Design review of a nanobody against an Azohydromonas hemerythrin domain protein

The target is a hemerythrin domain-containing protein from Azohydromonas.

Target sequence: MQALLNHQRPERLAVPAIDSLQSLDATHRQVLTHLEQLRELVGLIEAQGASARTRTQAEEIRDFFGGRAREHHQDEEDLVFPVLLEQGDAELTQHVQRLQQDHGWLEQCWLELSPQLATLAAGYSGCDLDQLRQGVELFAELYQDHIALEEGVVFPAARRVFAARRPSRAPLPA

Starting nanobody, numbered sequentially along the chain: QVQLQESGGGLVQAGGSLRLSCAASGNTISNLIMGWYRQAPGKEREFVAAILSDGNARYADSVKGRFTISRDNAKNTVYLQMNSLKPEDTAVYYCASIFSGYWGQGTQVTVSS

Folding the sequences together gives this model.
């Protein structure tokens, strides 16, 4: 088993890994935007009640956090974190391990929030709007802290490692 | 319809230990993120610890290394083991389901110097 897993490890990372960090940064902007949209949706439901608009907005937010955001975390775990762990730097390793733990927490928080959001946005009873609002604030704070550590410490370290390991190349012909 | 009931609070000397229990009834909490909060007189309620359904745990900086949150899903119960207690740990401790809004009544912990 372990030997097969080692043979299936990705090839060395290339200059596109620096471009991948640019894409990961761009996804962070989308996350922050959707967190604000989530806060605004909860406020809209509170002020005006559920509507077709709130159902549609909830579906869009749920699609984002259940899809693109989840893929984003997987990309970090597949493409960035292993390279940083290979450096053998104890402080950097501790930060990466913290970020891996954060991904688990964010996933389980979302799994509890998502059905509550869908229920209230559709006008069904069965959960408390004040509780949803508190959960959304906790989720947003956890996500913002997570992104801050990635952008302030971990991605800068990844950029230096990727640049040092692989020189820039011109794009290859098809 | 979950009711949470804390127990295990009391008076303890600094450096001592206590174990808080939070028994749930009415429905299972096995799929819920559970936590402990505390509130000292004249202060705002603050986060102490939380635990995922799979046992993964998170702690406030002020209690890391001294407190351990755990759960026994078969007993529908959450625990807080508190070691190396300090006078500043004196508070009412509340068990809660963090995202579902269930709260216990609280149990008093008093740490004397």
């Amino acid at each position: 088993m372990q030997a097969l897993l080692n043979h299936q490890r990705p090839e060395r990372l290339a200059v596109p890994a620096i471009d991948s960090l640019q894409s990961l940064d761009a996804t962070h902007r989308q996350v922050l935007t959707h967190l604000e949209q989530l806060r605004e949706l909860v406020g809209l439901i509170e002020a005006q009640g559920a509507s077709a608009r709130t159902r549609t907005q909830a579906e869009e937010i749920r699609d984002f956090f259940g899809g693109r955001a989840r893929e984003h975390h997987q990309d970090e775990e597949d493409l960035v974190f292993p390279v940083l762990l290979e450096q053998g730097d104890a402080e950097l390793t501790q930060h990466v391990q913290r970020l891996q733990q954060d991904h688990g927490w964010l996933e389980q928080c979302w799994l509890e929030l998502s059905p509550q959001l869908a229920t209230l946005a559709a006008g069904y009873s069965g959960c408390d709007l004040d509780q949803l609002r508190q959960g959304v604030e906790l989720f947003a704070e956890l996500y913002q802290d997570h992104i801050a550590l990635e952008e302030g410490v971990v991605f800068p370290a990844a950029r230096r490692v990727f640049a040092a390991r692989r020189p820039s190349r011109a794009p290859l012909p098809a | 319809q979950v009711q949470l009931q804390e127990s295990g609070g009391g008076l303890v000397q600094a450096g001592g230990s206590l174990r808080l229990s939070c028994a749930a009834s009415g429905n299972t909490i096995s799929n819920l993120i559970m936590g402990w909060y505390r509130q000292a007189p004249g202060k705002e309620r603050e986060f102490v610890a939380a635990i995922l359904s799979d046992g993964n745990a998170r702690y406030a900086d002020s209690v890391k290394g001294r407190f351990t949150i755990s759960r026994d899903n078969a007993k529908n119960t959450v625990y807080l083991q508190m070691n190396s207690l300090k006078p500043e740990d004196t508070a009412v401790y509340y068990c809660a389901s963090i995202f579902s809004g269930y709260w216990g009544q609280g149990t008093q912990v008093t740490v004397s110097s």

All structures and binding effects here are predicted by computation, not measured.

1. The first mutant combines L32Y, I33T and S53D, and ranks about level with the starting baseline, which stays. In the binder's CDR1, Ile33 packs against target Trp105, Gln108, Cys109 and Glu112. Thr33 gives up that packing but keeps the backbone hydrogen bond to Glu112 and adds another, which may compensate. Binder positions 32 and 53 remain peripheral.

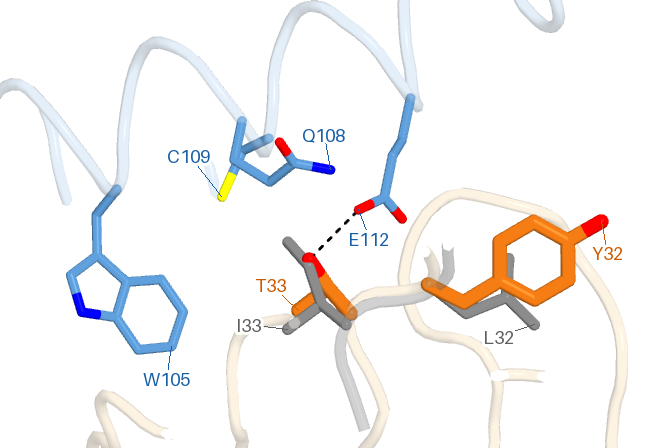
I33T and L32Y near target Trp105, Gln108, Cys109 and Glu112, with old side chains gray, new ones orange and target residues blue. The close-ups each come from a single predicted structure, whose polar contacts are dashed; the text goes by what most predictions agree on, which may be fewer bonds.

2. L32K, L52T, R58N and F99R together are predicted to diminish binding sharply, and no reliable complex emerges. In the baseline, CDR3 Phe99 lies against target Cys109, Glu112, Leu113, Gly135 and Leu138, a mostly nonpolar patch that may suit arginine poorly. CDR2 Leu52 and Arg58 both rest on target Trp105, so several contacts are at stake.

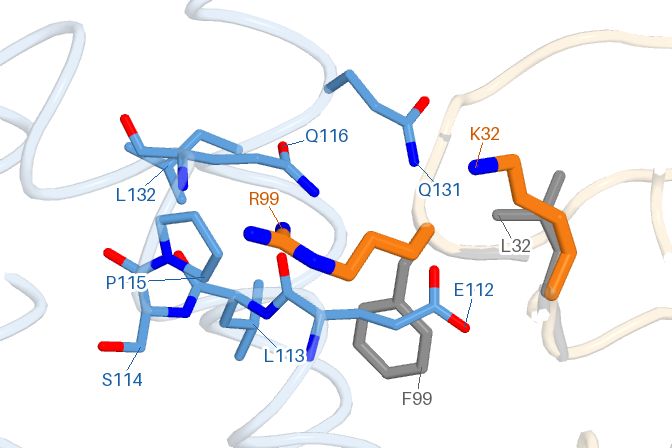
F99R and L32K, laid onto the baseline pose, near target Glu112, Leu113, Gln116 and Gln131.

3. A mutant with N31M, I51Y, L52Y and F99Y ranks far lower. Binder Asn31 and Ile51 only graze the target, while Leu52 packs against target Trp105 and Gln108. Adjacent tyrosines could crowd CDR2, but without a dependable pose no single change can be blamed.

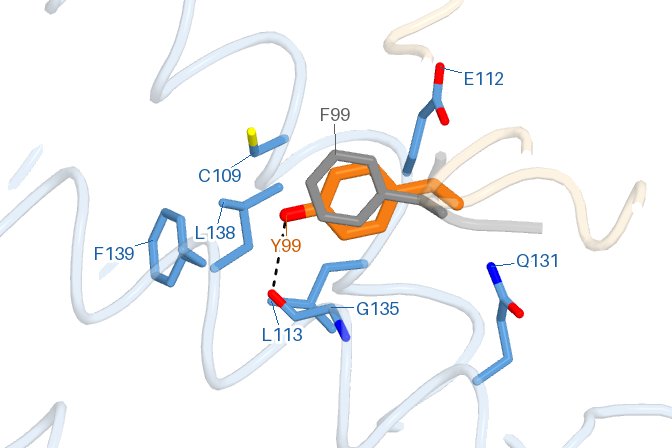
F99Y among target Cys109, Glu112, Leu113, Gly135 and Leu138.

4. The set N31I, L52F, F99I and G101L is expected to hurt badly. It reshapes two packing residues of the binder, Leu52 and Phe99, and adds a side chain at Gly101, on the fringe by target Gln131. The complex is too uncertain to show whether greater bulk or altered shape is responsible.

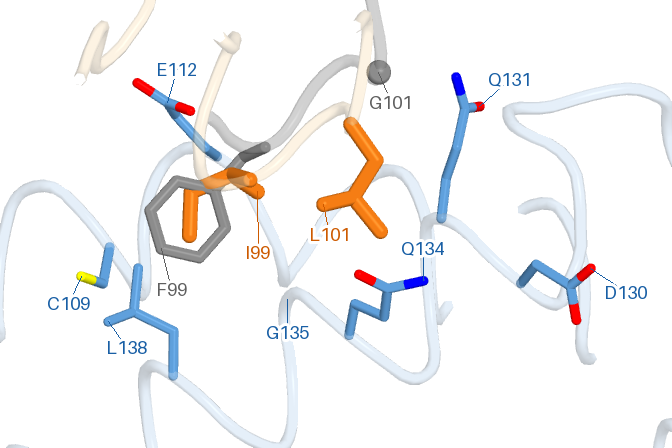
F99I and G101L near target Cys109, Glu112, Gln131 and Leu138.

5. A57Y alone is computed to be strongly unfavorable. Like the alanine, the CDR2 tyrosine only brushes target Trp105. Binder Ile33 loses its packing on that ring, and Arg58 switches its salt bridge from target Asp102 to Asp145. The added bulk seems to disturb other contacts while contributing little itself.

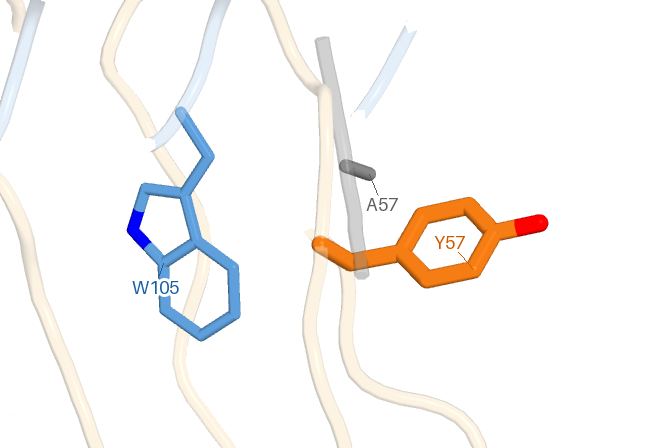
A57Y beside target Trp105.

6. With I98V, F99Y and S100L in CDR3, the mutant is predicted to bind more tightly and becomes the baseline. Val98 keeps the backbone hydrogen bond to target Gln131, and Leu100 stays marginal. Tyr99 retains most of the phenylalanine's packing and hydrogen-bonds to the backbone of target Gly135.

The binder's framework also engages, with Tyr37 against target Gln134 and Arg45 paired with target Asp128. These gains may outweigh the loss of some Trp105 packing and the Asp102 salt bridge, though the three changes cannot be separated.

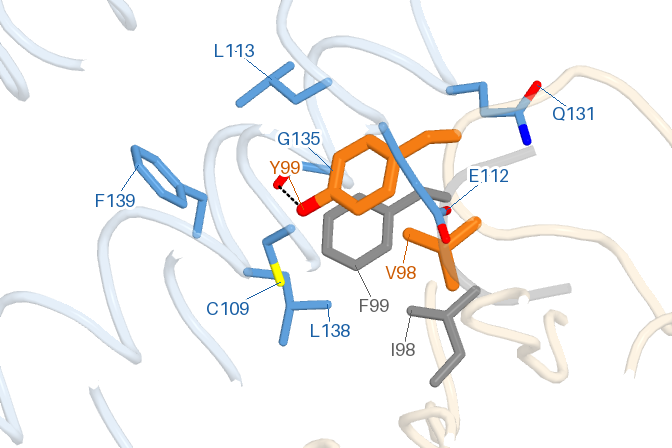
F99Y and I98V near target Cys109, Glu112, Leu113, Gln131 and Gly135.

7. Combining L32G, D54G, Y99L and L100G is predicted to weaken binding greatly. The binder shifts, and its Gly54 lacks the aspartate's hydrogen bond to target Trp105. Leu99 packs only on target Glu112 and Leu113, and the framework contacts of Tyr37 and Arg45 with target Gln134 and Asp128 drop away. Three new glycines may leave the loops too flexible.

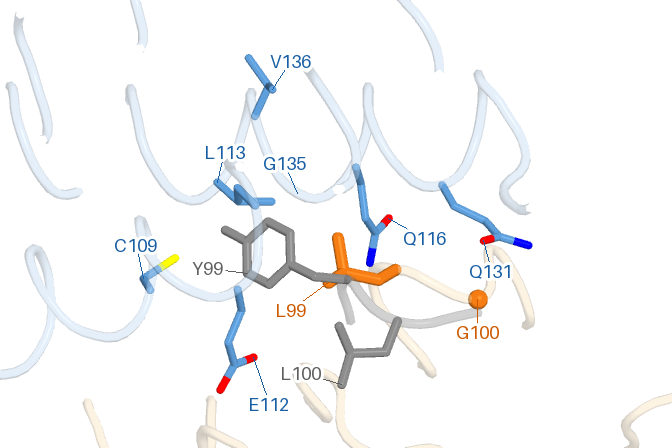
Y99L and L100G near target Glu112, Leu113, Gln116 and Gln131.

8. The N31D, L32I and R58L mutant ranks much lower and has no trustworthy pose. In this baseline, binder Arg58 packs on target Leu138 and Leu142 and forms a salt bridge with Asp145, which leucine cannot do. Asp31 also puts negative charge near an acidic part of the target. Either could contribute.

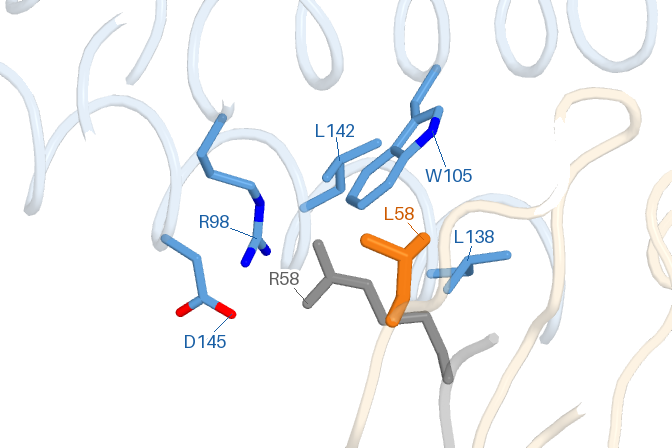
R58L near target Arg98, Trp105, Leu138, Leu142 and Asp145.

9. N56I, in CDR2, is expected to hurt considerably. Asn56 packs against target Trp105, whereas isoleucine lies against target Gln101. Binder Ala50 picks up Trp105, but Tyr37 leaves target Gln134 and Arg45 loses its salt bridges to target Asp128 and Asp130. A branched, nonpolar side chain may fit this spot less well.

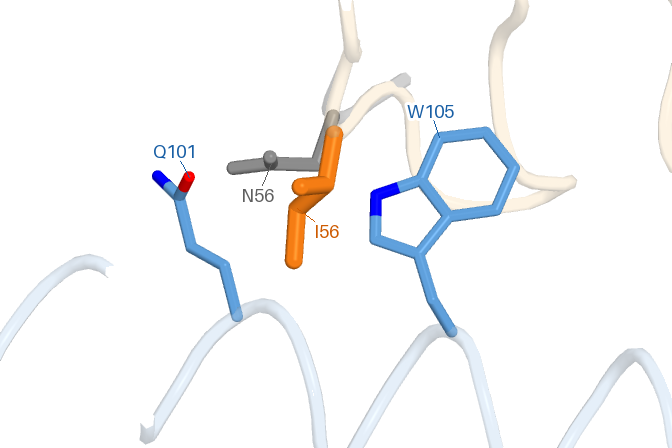
N56I near target Gln101 and Trp105, with the old binder laid onto the new pose.

10. Y99G is computed to be highly unfavorable, leaving no credible complex. Glycine removes the binder side chain that covers target Cys109, Glu112, Leu113 and Gly135, and it may loosen CDR3. As the only change, it suggests that position 99 anchors the interface.

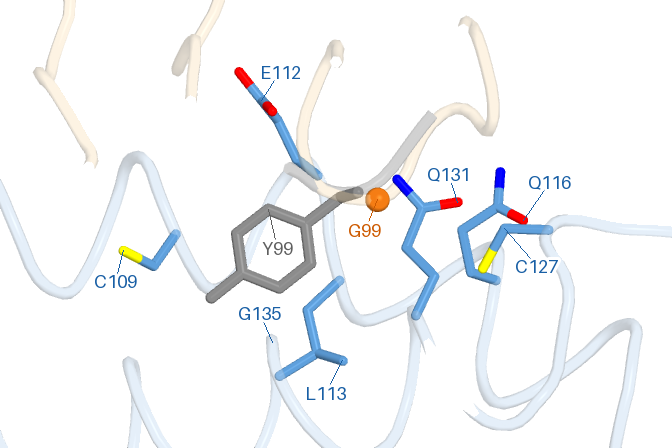
Y99G, laid onto the baseline pose, near target Cys109, Glu112, Leu113 and Gly135.

11. Y99L is predicted to boost binding and is carried forward. Leucine covers the same four target residues as tyrosine, and backbone hydrogen bonds to target Gln116 and Gln131 replace the bond to Gly135. Binder Ile33 and Ala50 pack on target Trp105 and Asn56 hydrogen-bonds to it, although Tyr37's packing and Arg45's salt bridges are lost.

Nonpolar bulk at 99 therefore seems sufficient without a ring. Mutant 7's poor result probably involved its accompanying glycines.

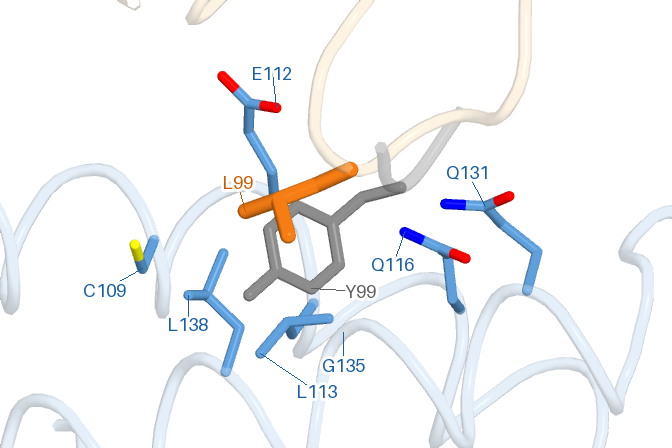
Y99L among target Cys109, Glu112, Leu113, Gln116, Gln131 and Gly135.

12. With R58N, the binder is predicted to bind far more weakly. Asparagine still packs on target Trp105 but cannot keep the arginine's salt bridge, here with target Asp102. Binder Asn56 also loses its bond to Trp105, and Leu99 its contacts with target Leu113 and Gln116. A long, positive side chain appears valuable at 58 despite the nearby like charge of target Arg98.

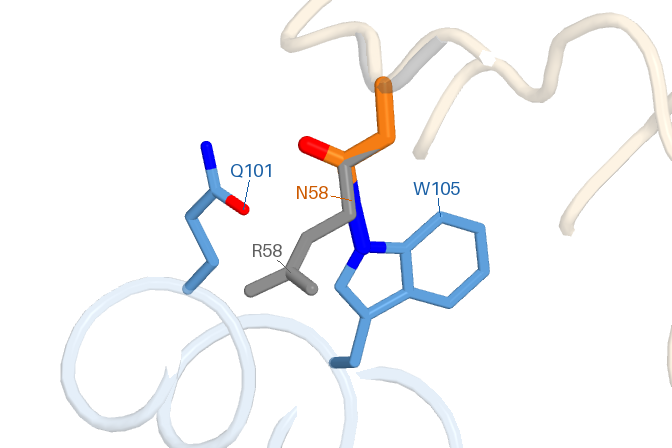
R58N near target Gln101 and Trp105, with the old binder laid onto the new pose.

13. I33Y ranks far below the baseline. Binder Ile33 nestles against target Trp105, Gln108, Cys109 and Glu112, while the tyrosine mutant finds no convincing pose. Since the smaller threonine was tolerated in mutant 1, the likely problem is lack of room for a ring.

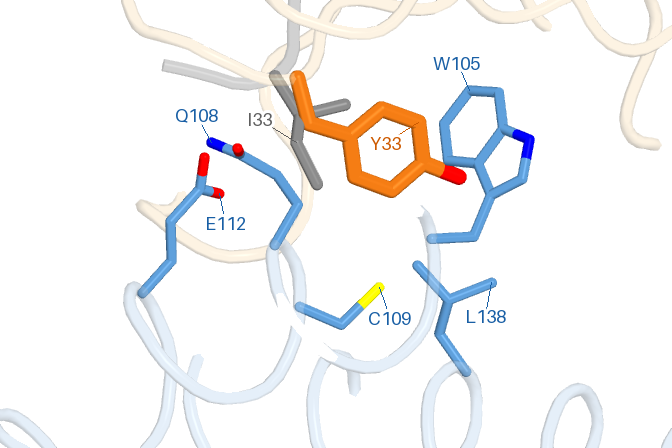
I33Y near target Trp105, Gln108, Cys109 and Glu112.

14. Together, L32R, N56Q and L100I are computed to be very unfavorable. Binder Arg32 packs on target Glu112, Gln56 keeps the bond to Trp105 but leaves Gln101, and position 100 moves from target Gln116 to Cys127 and Gln131. Binder Ile33 loses its Glu112 packing, and Leu99 both backbone bonds. The new contacts may come at the expense of these central residues.

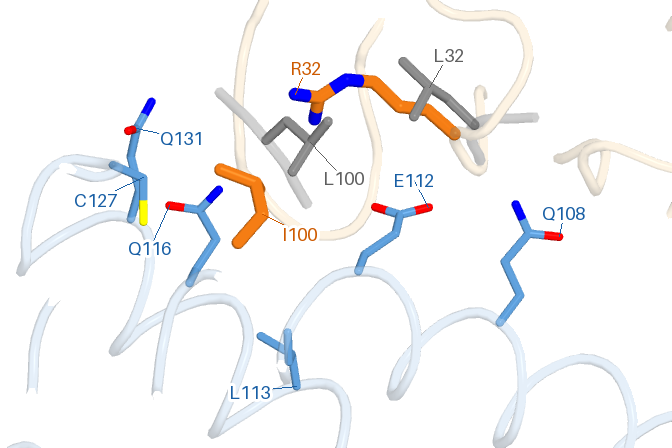
L100I and L32R near target Glu112, Gln116, Cys127 and Gln131.

15. The mutant carrying T28S, L32I, L52N and L99F ranks higher and becomes the baseline. Binder Ser28 makes no lasting contact, and Ile32 only skims target Glu112. Asn52 preserves leucine's packing on target Trp105 and Gln108, and Phe99 covers the same patch as Leu99 without its backbone bonds.

Binder Tyr37 and Arg45 regain target Gln134 and Asp128, while Ala50's packing and Asn56's hydrogen bond on Trp105 are lost. The framework contacts may help, but no single change can take the credit.

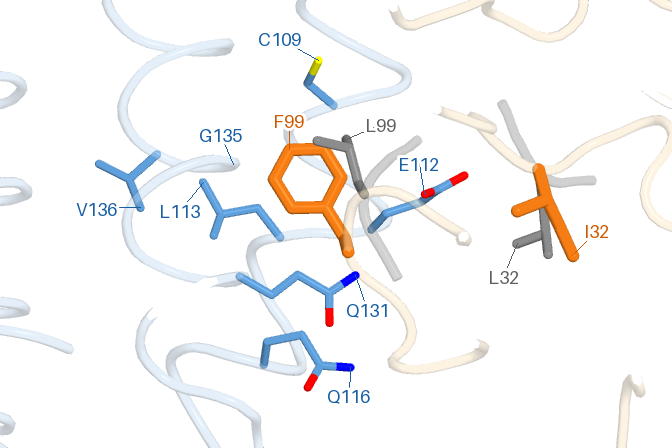
L99F and L32I near target Cys109, Glu112, Leu113 and Gly135.

Mutant 15 is the best design overall, ranking far above the start with a confidently predicted interface. It carries T28S, L32I, L52N, I98V and S100L, with position 99 back to phenylalanine.

Final sequence: QVQLQESGGGLVQAGGSLRLSCAASGNSISNIIMGWYRQAPGKEREFVAAINSDGNARYADSVKGRFTISRDNAKNTVYLQMNSLKPEDTAVYYCASVFLGYWGQGTQVTVSS

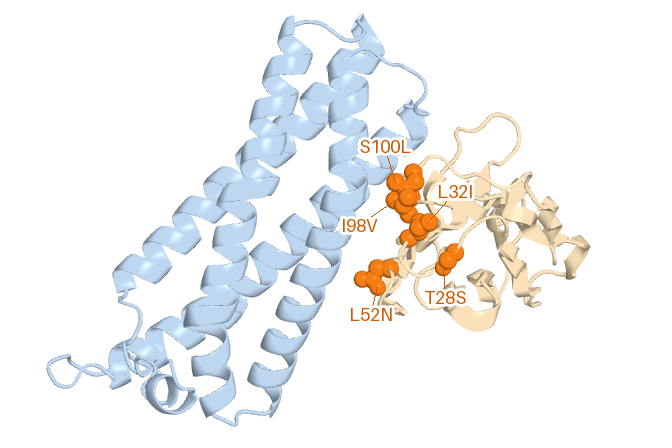
The final complex, with the target pale blue, the binder pale orange and side chains that differ from the start as orange spheres.

On this helical face, the predictions favor a sizeable hydrophobic side chain at binder position 99, over target Cys109, Glu112, Leu113 and Gly135. Phenylalanine, leucine and tyrosine each serve in a suitable context. They also favor a compact residue such as isoleucine at 33, and arginine at 58 within reach of target Asp102 or Asp145. Asparagine suits 56, and leucine or asparagine at 52 can pack on target Trp105 and Gln108.

Around this core, the best design hydrogen-bonds to target Gln108 through Ser53 and Asp54, and to target Gln131 through the CDR3 backbone. Framework Tyr37 and Arg45 extend the interface to target Gln134 and Asp128, though one improvement came without those contacts. The predictions argue against glycine at 99, tyrosine at 33 or 57, isoleucine at 56 and giving up the arginine at 58.